# Reading a minibinder interface on WhiB

Our target was the transcriptional regulator WhiB from Gordonia sp. 852002-10350_SCH5691597, possibly just one domain of the full protein.

Target sequence: MPKLPEWIADAPCSQADPELFFPEAHESRANVALAKRVCAACPVRQECLEWALDRGEKFGIYGGLTATQRRKVLRQRAKEAA

We began with a helical minibinder of 83 residues.

Starting design: QSVREVIRRFRRFARRLAREDLGLSEEEIERLWRLVLGRVLRALRREGIGDELLSREEREALVARLRRYFEIQAARMLYEKAQ

The two are predicted to dock like this:
């Protein structure tokens, strides 16, 4: 299991219901929107996103992006690196 | 693997991470684990998921769910300690 980053305590999702950040279990468009709003206000949003991208996270919301959106980011980066 | 077996394996890894990377005491580690486990079990009960055998995909999803809950609960504990 990958290390927890030093900045994790600064993330406002620490103060929210963890379920909001795992839409694959009980997906609700309202809950996804709420999670994205929490992430939009997060001072470490970009660090959180890069952390999830580096680990290849297949589930959950990290840095305001769903797993599907993160897959799109990785595909675009792979295309640009080629 | 069954639900119970996945949770048991995850617990071992999570406790190691909490001790080695977060420097938590054994008391703090046990408290963190109870919070994570309680939240996950409550969710699984609501969804009607018992101690059943899981496909590879179901296992990966459960591990990822445990990991996400652990990350957020660990962050909360660390935030509270800094207050």
């Amino acid at each position: 299991m990958p290390k927890l980053p030093e900045w994790i305590a600064d993330a406002p999702c620490s103060q929210a219901d963890p379920e909001l950040f795992f839409p694959e279990a009980h997906e609700s468009r309202a809950n996804v929107a709420l999670a994205k709003r929490v992430c939009a206000a997060c001072p470490v949003r970009q660090e959180c996103l890069e952390w999830a991208l580096d680990r290849g996270e297949k589930f959950g919301i990290y840095g305001g992006l769903t797993a599907t959106q993160r897959r799109k980011v990785l595909r675009q980066r792979a295309k640009e690196a080629a | 693997q069954s639900v119970r077996e996945v949770i048991r394996r995850f617990r071992r890894f999570a406790r190691r991470l909490a001790r080695e990377d977060l420097g938590l005491s054994e008391e703090e580690i046990e408290r963190l684990w109870r919070l994570v486990l309680g939240r996950v079990l409550r969710a699984l009960r609501r969804e009607g998921i018992g101690d059943e055998l899981l496909s590879r995909e179901e296992r990966e999803a459960l591990v990822a769910r445990l990991r996400r809950y652990f990350e957020i609960q660990a962050a909360r504990m660390l935030y509270e300690k800094a207050q």

The site on WhiB took in the N-terminal residues M1 to L4, a stretch from I8 to A25 containing acidic D17 and E19 and aromatic F21 and F22, and a later segment from W51 to Y62. The binder faced it mainly with helix 3.

Every structure and outcome here was computed, and none was measured at the bench. In each round, a script made one change to the working design, the best up to that point.

## Round 1: E47Y

We started with E47Y, in binder helix 2, and the calculation strongly disfavored it. The glutamate had sat near target E19, so removing that like charge might have seemed attractive. With tyrosine, however, no reliable bound arrangement emerged, and the contacts did not explain why.

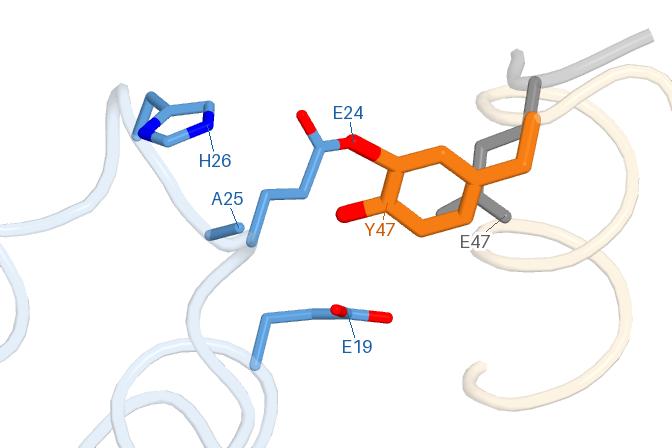
E47Y is shown near target E19, E24, A25 and H26, with the old side chain gray, the new one orange and target residues blue. These views use one predicted model apiece and draw its polar contacts as dashes; only those that persist from model to model count as bonds in the text.

## Round 2: R39A

R39A, also in helix 2, gave a large predicted loss. The arginine had formed salt bridges with target D17 and E19, whereas alanine made no lasting contact. This acidic patch probably needed a positive partner long enough to reach it.

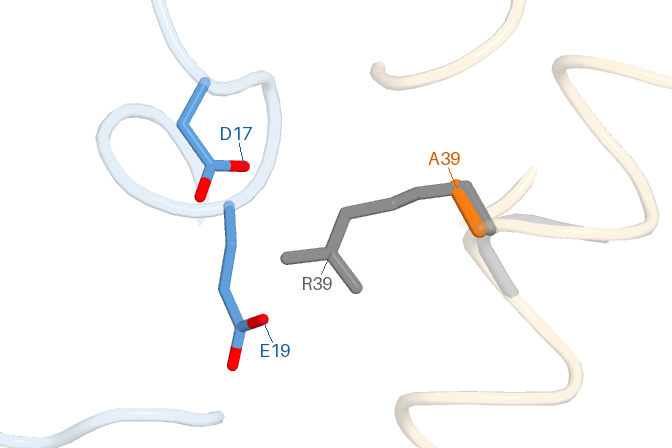
R39A is shown with target D17 and E19.

## Round 3: E60S

In helix 3, E60S was expected to hurt badly. Glutamate had only grazed target K58 and F59, and serine grazed F59 alone. Binder R39 also lost its salt bridge to target E19 and leaned on P18. A negative charge near the target's lysine may have been useful, though such light contacts hardly accounted for the size of the effect.

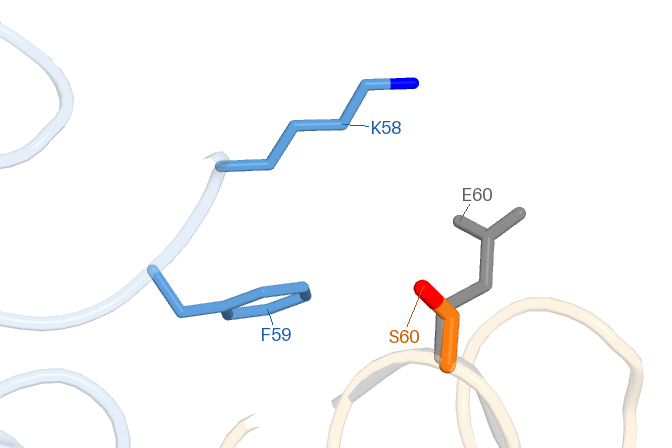
E60S is shown beside target K58 and F59.

## Round 4: R67H

R67H, further along helix 3, was expected to reduce affinity sharply. Arginine had occupied a mixed environment, paired with target E57 but close to the positive R55. With the shorter histidine ring, the complex could not be modelled with confidence, leaving open whether charge or shape was responsible.

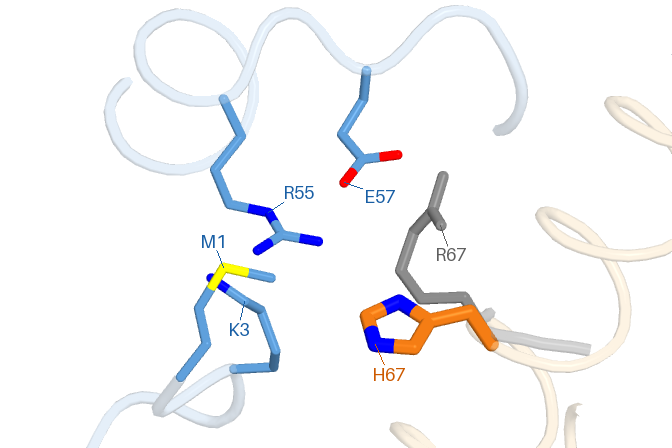
R67H is shown with target M1, K3, R55 and E57.

## Round 5: R65I

The calculation heavily disfavored R65I, in the same helix. The arginine had rested against target F22, and the isoleucine variant found no dependable placement. Arginine can lay its long chain along an aromatic ring while keeping its charge exposed, which a short, branched hydrocarbon perhaps could not imitate.

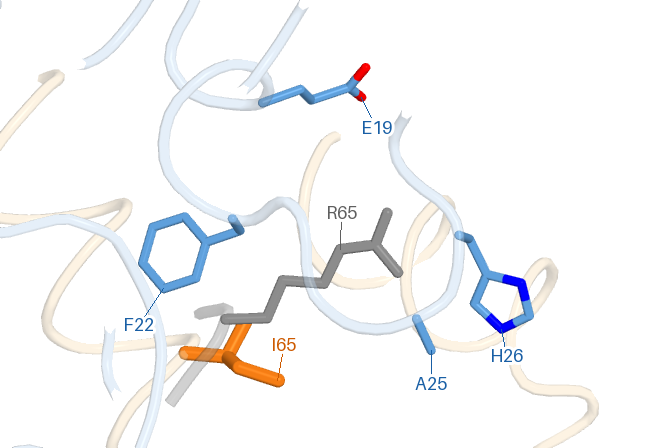
R65I is shown near target E19, F22, A25 and H26.

## Round 6: R68F

For R68F, in the middle of helix 3, the predicted loss was large. Arginine had lain against target F21 and Y62 and hydrogen-bonded to the backbone of I61. Phenylalanine kept those aromatic neighbors and added P18 and F22, but could not make the hydrogen bond. Binder E71 lost its own hydrogen bond to target Y62 too. Extra nonpolar contact apparently did not replace these polar anchors.

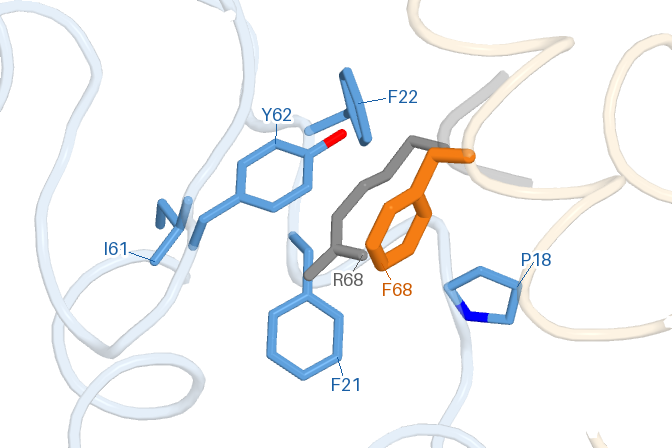
R68F is shown among target P18, F21, F22, I61 and Y62.

## Round 7: R67V

Back at binder position 67, R67V was expected to hurt severely. Where arginine had reached target E57, valine gave no trustworthy complex. Like histidine, it lacked a long, flexible chain, and its branching near the backbone also suits helices poorly.

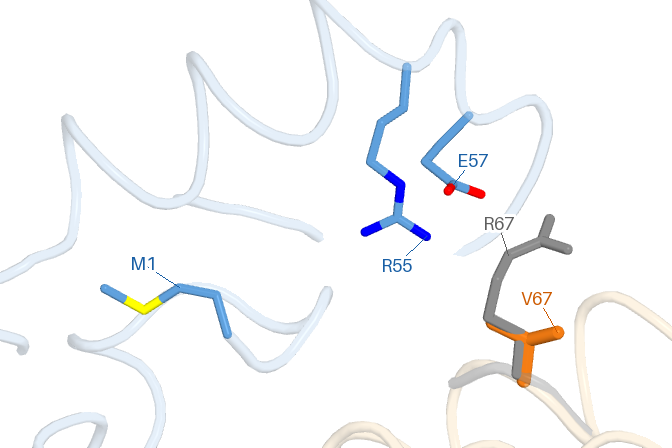
R67V is shown with target M1, R55 and E57.

## Round 8: I72F

I72F, in helix 3, was strongly disfavored by the calculation. Isoleucine had nestled against target C13, P18 and F21. The larger ring kept C13 but otherwise met I8, S14 and W51. Elsewhere, the binder gained contacts with target K58 and F59, while binder L17 left target L4 and binder A64 left target F22. The ring seemed too bulky for the original fit.

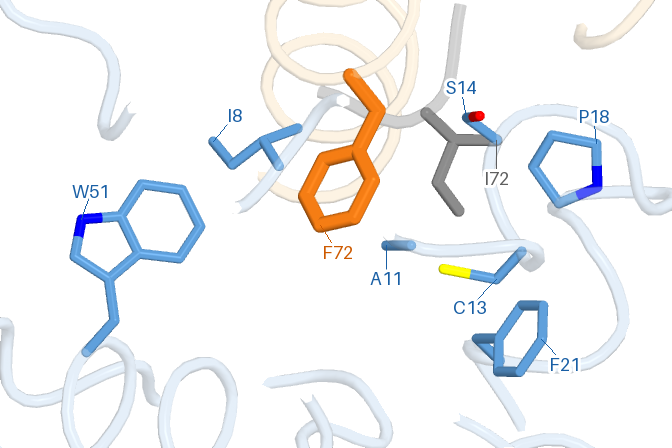
I72F is shown amid target I8, C13, S14, P18, F21 and W51.

## Round 9: Y69N

Y69N, in helix 3, was expected to enhance affinity. Tyrosine had leaned on target P18 and E19; asparagine kept P18 and made a hydrogen bond to E19. Binder Q73 now reached target P18, and binder E60 settled against target F59. Binder R39 traded its salt bridge with E19 for simple contact, so that pairing was evidently dispensable here.

A compact amide plausibly suited the target's carboxylate better than a bulky ring did. Y69N was carried into the working design.

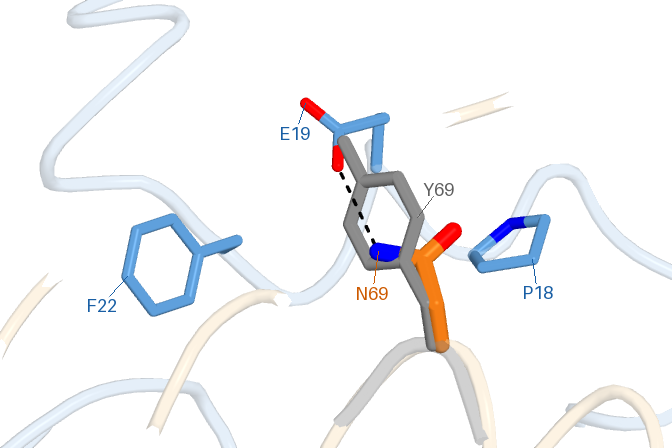
Y69N is shown with target P18, E19 and F22.

## Round 10: A75R

A75R, late in helix 3, brought a steep predicted loss. Alanine's methyl group had touched target I8, and with arginine the binding geometry became uncertain. There was probably little room for a long, charged side chain against this nonpolar spot.

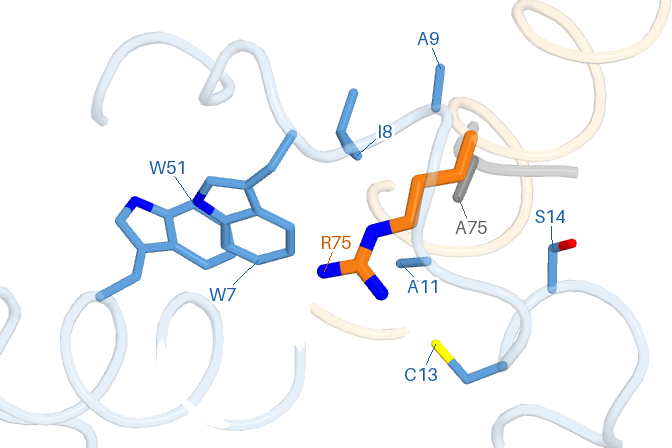
A75R is shown near target W7, I8, A9, C13, S14 and W51.

## Round 11: A64S

Next came A64S, in helix 3, which was expected to reduce affinity greatly. Alanine had fitted against target F22 and F59, but serine retained only F59. Binder R39 also drew away from target E19, and binder E71 no longer rested on target Y62. Even a small hydroxyl seemed unwelcome between these rings.

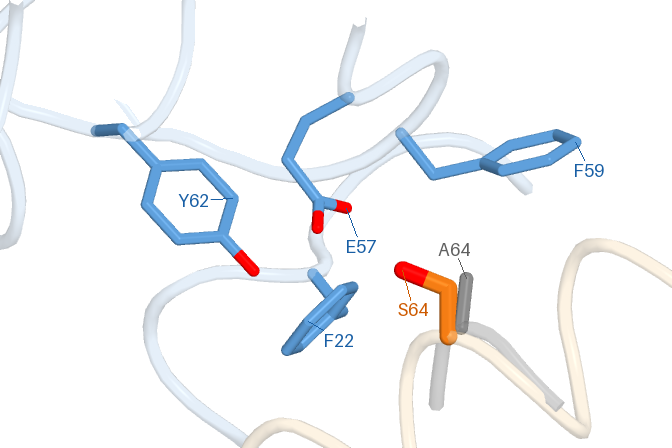
A64S is shown with target F22, E57, F59 and Y62.

## Round 12: E71Y

The calculation disfavored E71Y, in helix 3, by a wide margin. Glutamate had contacted target W51 and Y62, with a salt bridge to R55 and a hydrogen bond to Y62. Tyrosine kept W51 but turned toward target L4 and P5, hydrogen-bonding to the backbone of P2. Binder I72 also lost target F21. Contacts with the target's tail were apparently a poor exchange for the carboxylate's interactions.

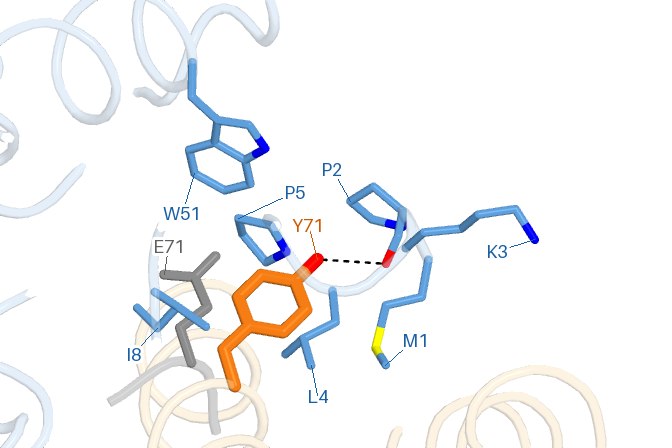
E71Y is shown with target P2, L4, P5, I8 and W51.

## Round 13: R67M

R67M was expected to make essentially no difference. Arginine had touched target M1 and paired with E57, close to R55; methionine merely brushed L4 and R55. Binder F10, L17 and F70 all lost contact with target M1 as well.

So the salt bridge was not indispensable, perhaps because losing it also relieved repulsion from R55. What methionine shared with arginine, unlike histidine or valine, was a long, flexible chain. The working design kept R67.

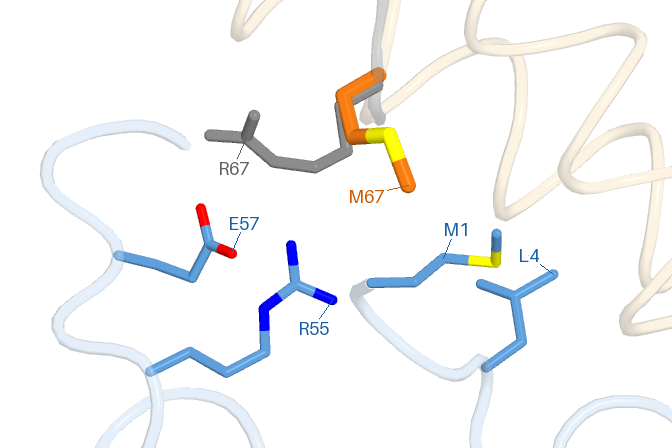
R67M is shown with target M1, L4, R55 and E57.

## Round 14: R67H

R67H, now made alongside binder N69, again gave a large predicted loss. Arginine had reached target M1 and E57, while the histidine variant had no convincing docked position. Set beside methionine, this suggested a problem of shape or helix preference more than of missing charge.

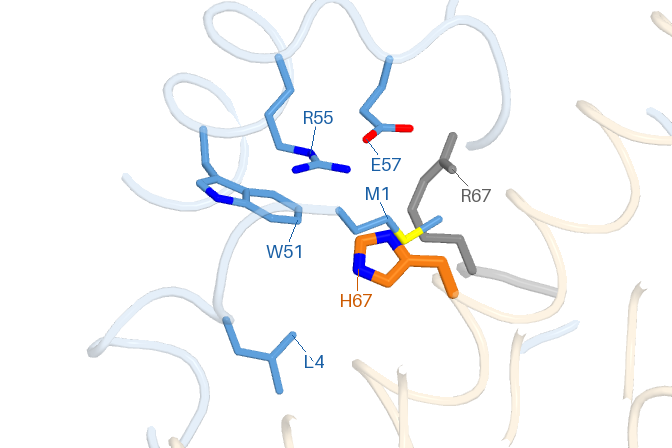
R67H is shown near target M1, L4, W51, R55 and E57.

## Round 15: R68F

R68F was also repeated with N69 present, and was expected to hurt considerably. This time the binder could not be placed reliably at all. Both results were consistent with a need for arginine's combination of contact with target F21 and Y62 and hydrogen bonding to the I61 backbone.

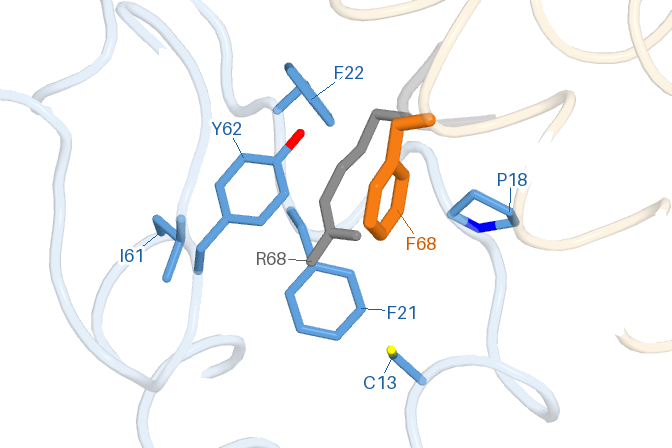
R68F is shown with target C13, P18, F21, F22, I61 and Y62.

## Round 16: I72G

With I72G, the predicted loss was severe. Isoleucine had filled the space by target C13, S14, P18 and F21, and without it no credible complex formed in the model. Glycine would leave a gap and could loosen the helix. Together with phenylalanine, it pointed to a need for intermediate size.

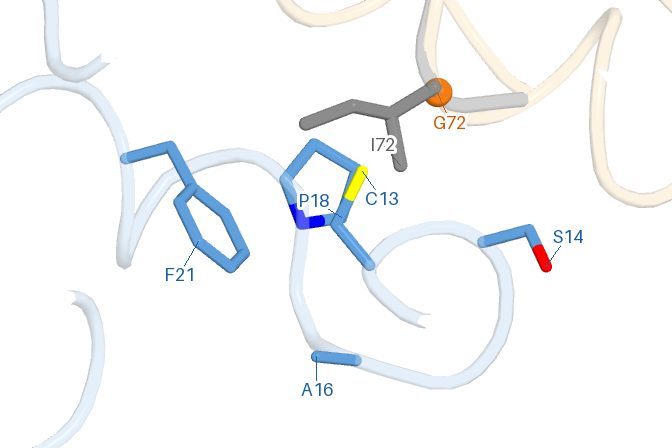
I72G is laid onto the earlier design's pose, beside target C13, S14, A16, P18 and F21.

## Round 17: F10H

Over in binder helix 1, F10H was strongly disfavored by the calculation. Phenylalanine had touched target M1, whereas histidine held no consistent contact. Since the M1 contact had vanished harmlessly in round 13, the likelier cause lay elsewhere: binder R68 shifted toward target F22, losing F21 and its hydrogen bond to I61. The more polar ring may have disturbed the binder's own packing.

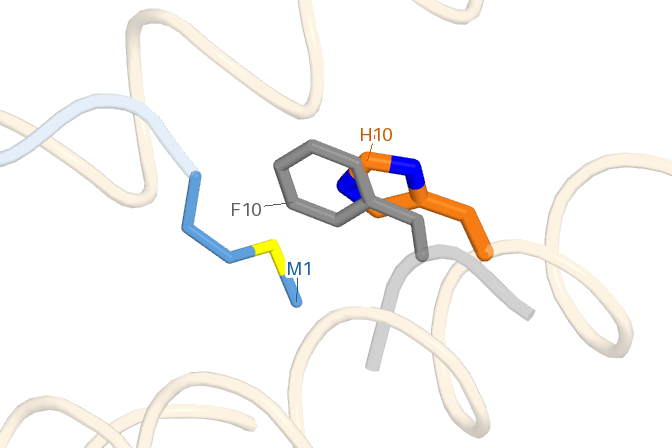
F10H is shown with target M1.

## Round 18: F13R

F13R, also in helix 1, was expected to help. Both side chains only skimmed target M1, so the contacts did not explain the predicted gain. Arginine may simply have suited a partly exposed helical position better. F13R joined Y69N in the working design.

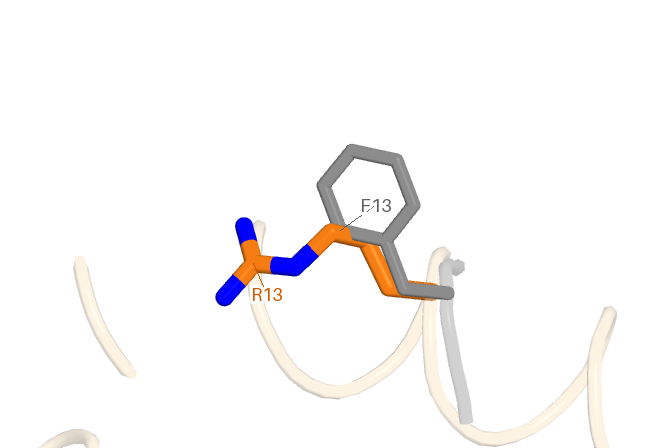
F13R is shown with no target residue near enough to be drawn.

## Round 19: R65F

In helix 3, R65F was expected to reduce affinity markedly. By this stage the arginine lay against target E19 and F22 and formed a salt bridge with E19. Phenylalanine yielded no well-defined binding mode. As with isoleucine, a purely nonpolar side chain seemed ill suited to this boundary between an acid and an aromatic ring.

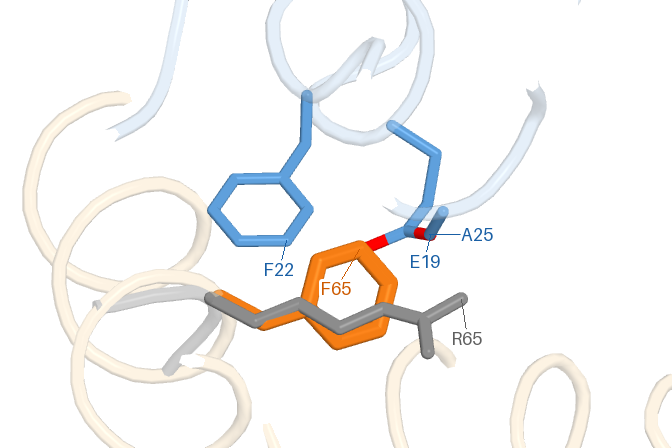
R65F is laid onto the earlier design's pose, near target E19, F22 and A25.

## What WhiB wanted from a binder

The best design came from round 18 and carried Y69N and F13R. Its interface was modelled with confidence, and it represented a large predicted gain over the start.

Final design: QSVREVIRRFRRRARRLAREDLGLSEEEIERLWRLVLGRVLRALRREGIGDELLSREEREALVARLRRNFEIQAARMLYEKAQ

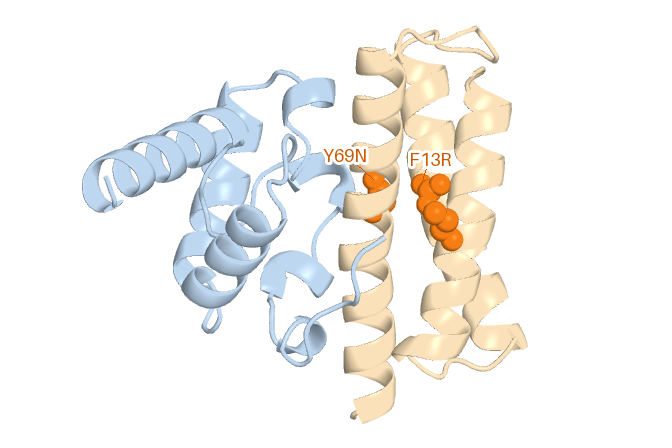
The whole final complex is shown with the target pale blue, the binder pale orange and the side chains that differ from the start as orange spheres.

Binder helix 3 carried most of the interface. For its nonpolar contacts, the predictions favored closely fitted side chains: A64 against target F22 and F59, A75 against target I8, and medium-sized I72 against target C13, P18 and F21.

Around these, they favored specific polar partners. Binder R68 reached the target's I61 backbone, and binder E71 engaged target R55 and Y62. Binder R39, R65 and N69 served the acidic patch at target D17 and E19, while binder E60 paired with target K58. Binder position 67 accepted a long, flexible chain, charged or not. At the margins, the predictions preferred keeping binder F10 and E47 and placing arginine at 13, for less certain reasons.

The predictions argued against aromatic rings at binder positions 65, 68, 71 and 72, against histidine or valine at 67, and against stripping the side chains at 39 or 72. They also disfavored adding polarity or bulk at the two alanines. On this surface, the calculation preferred a close fit with well-placed polar groups over added hydrophobic bulk.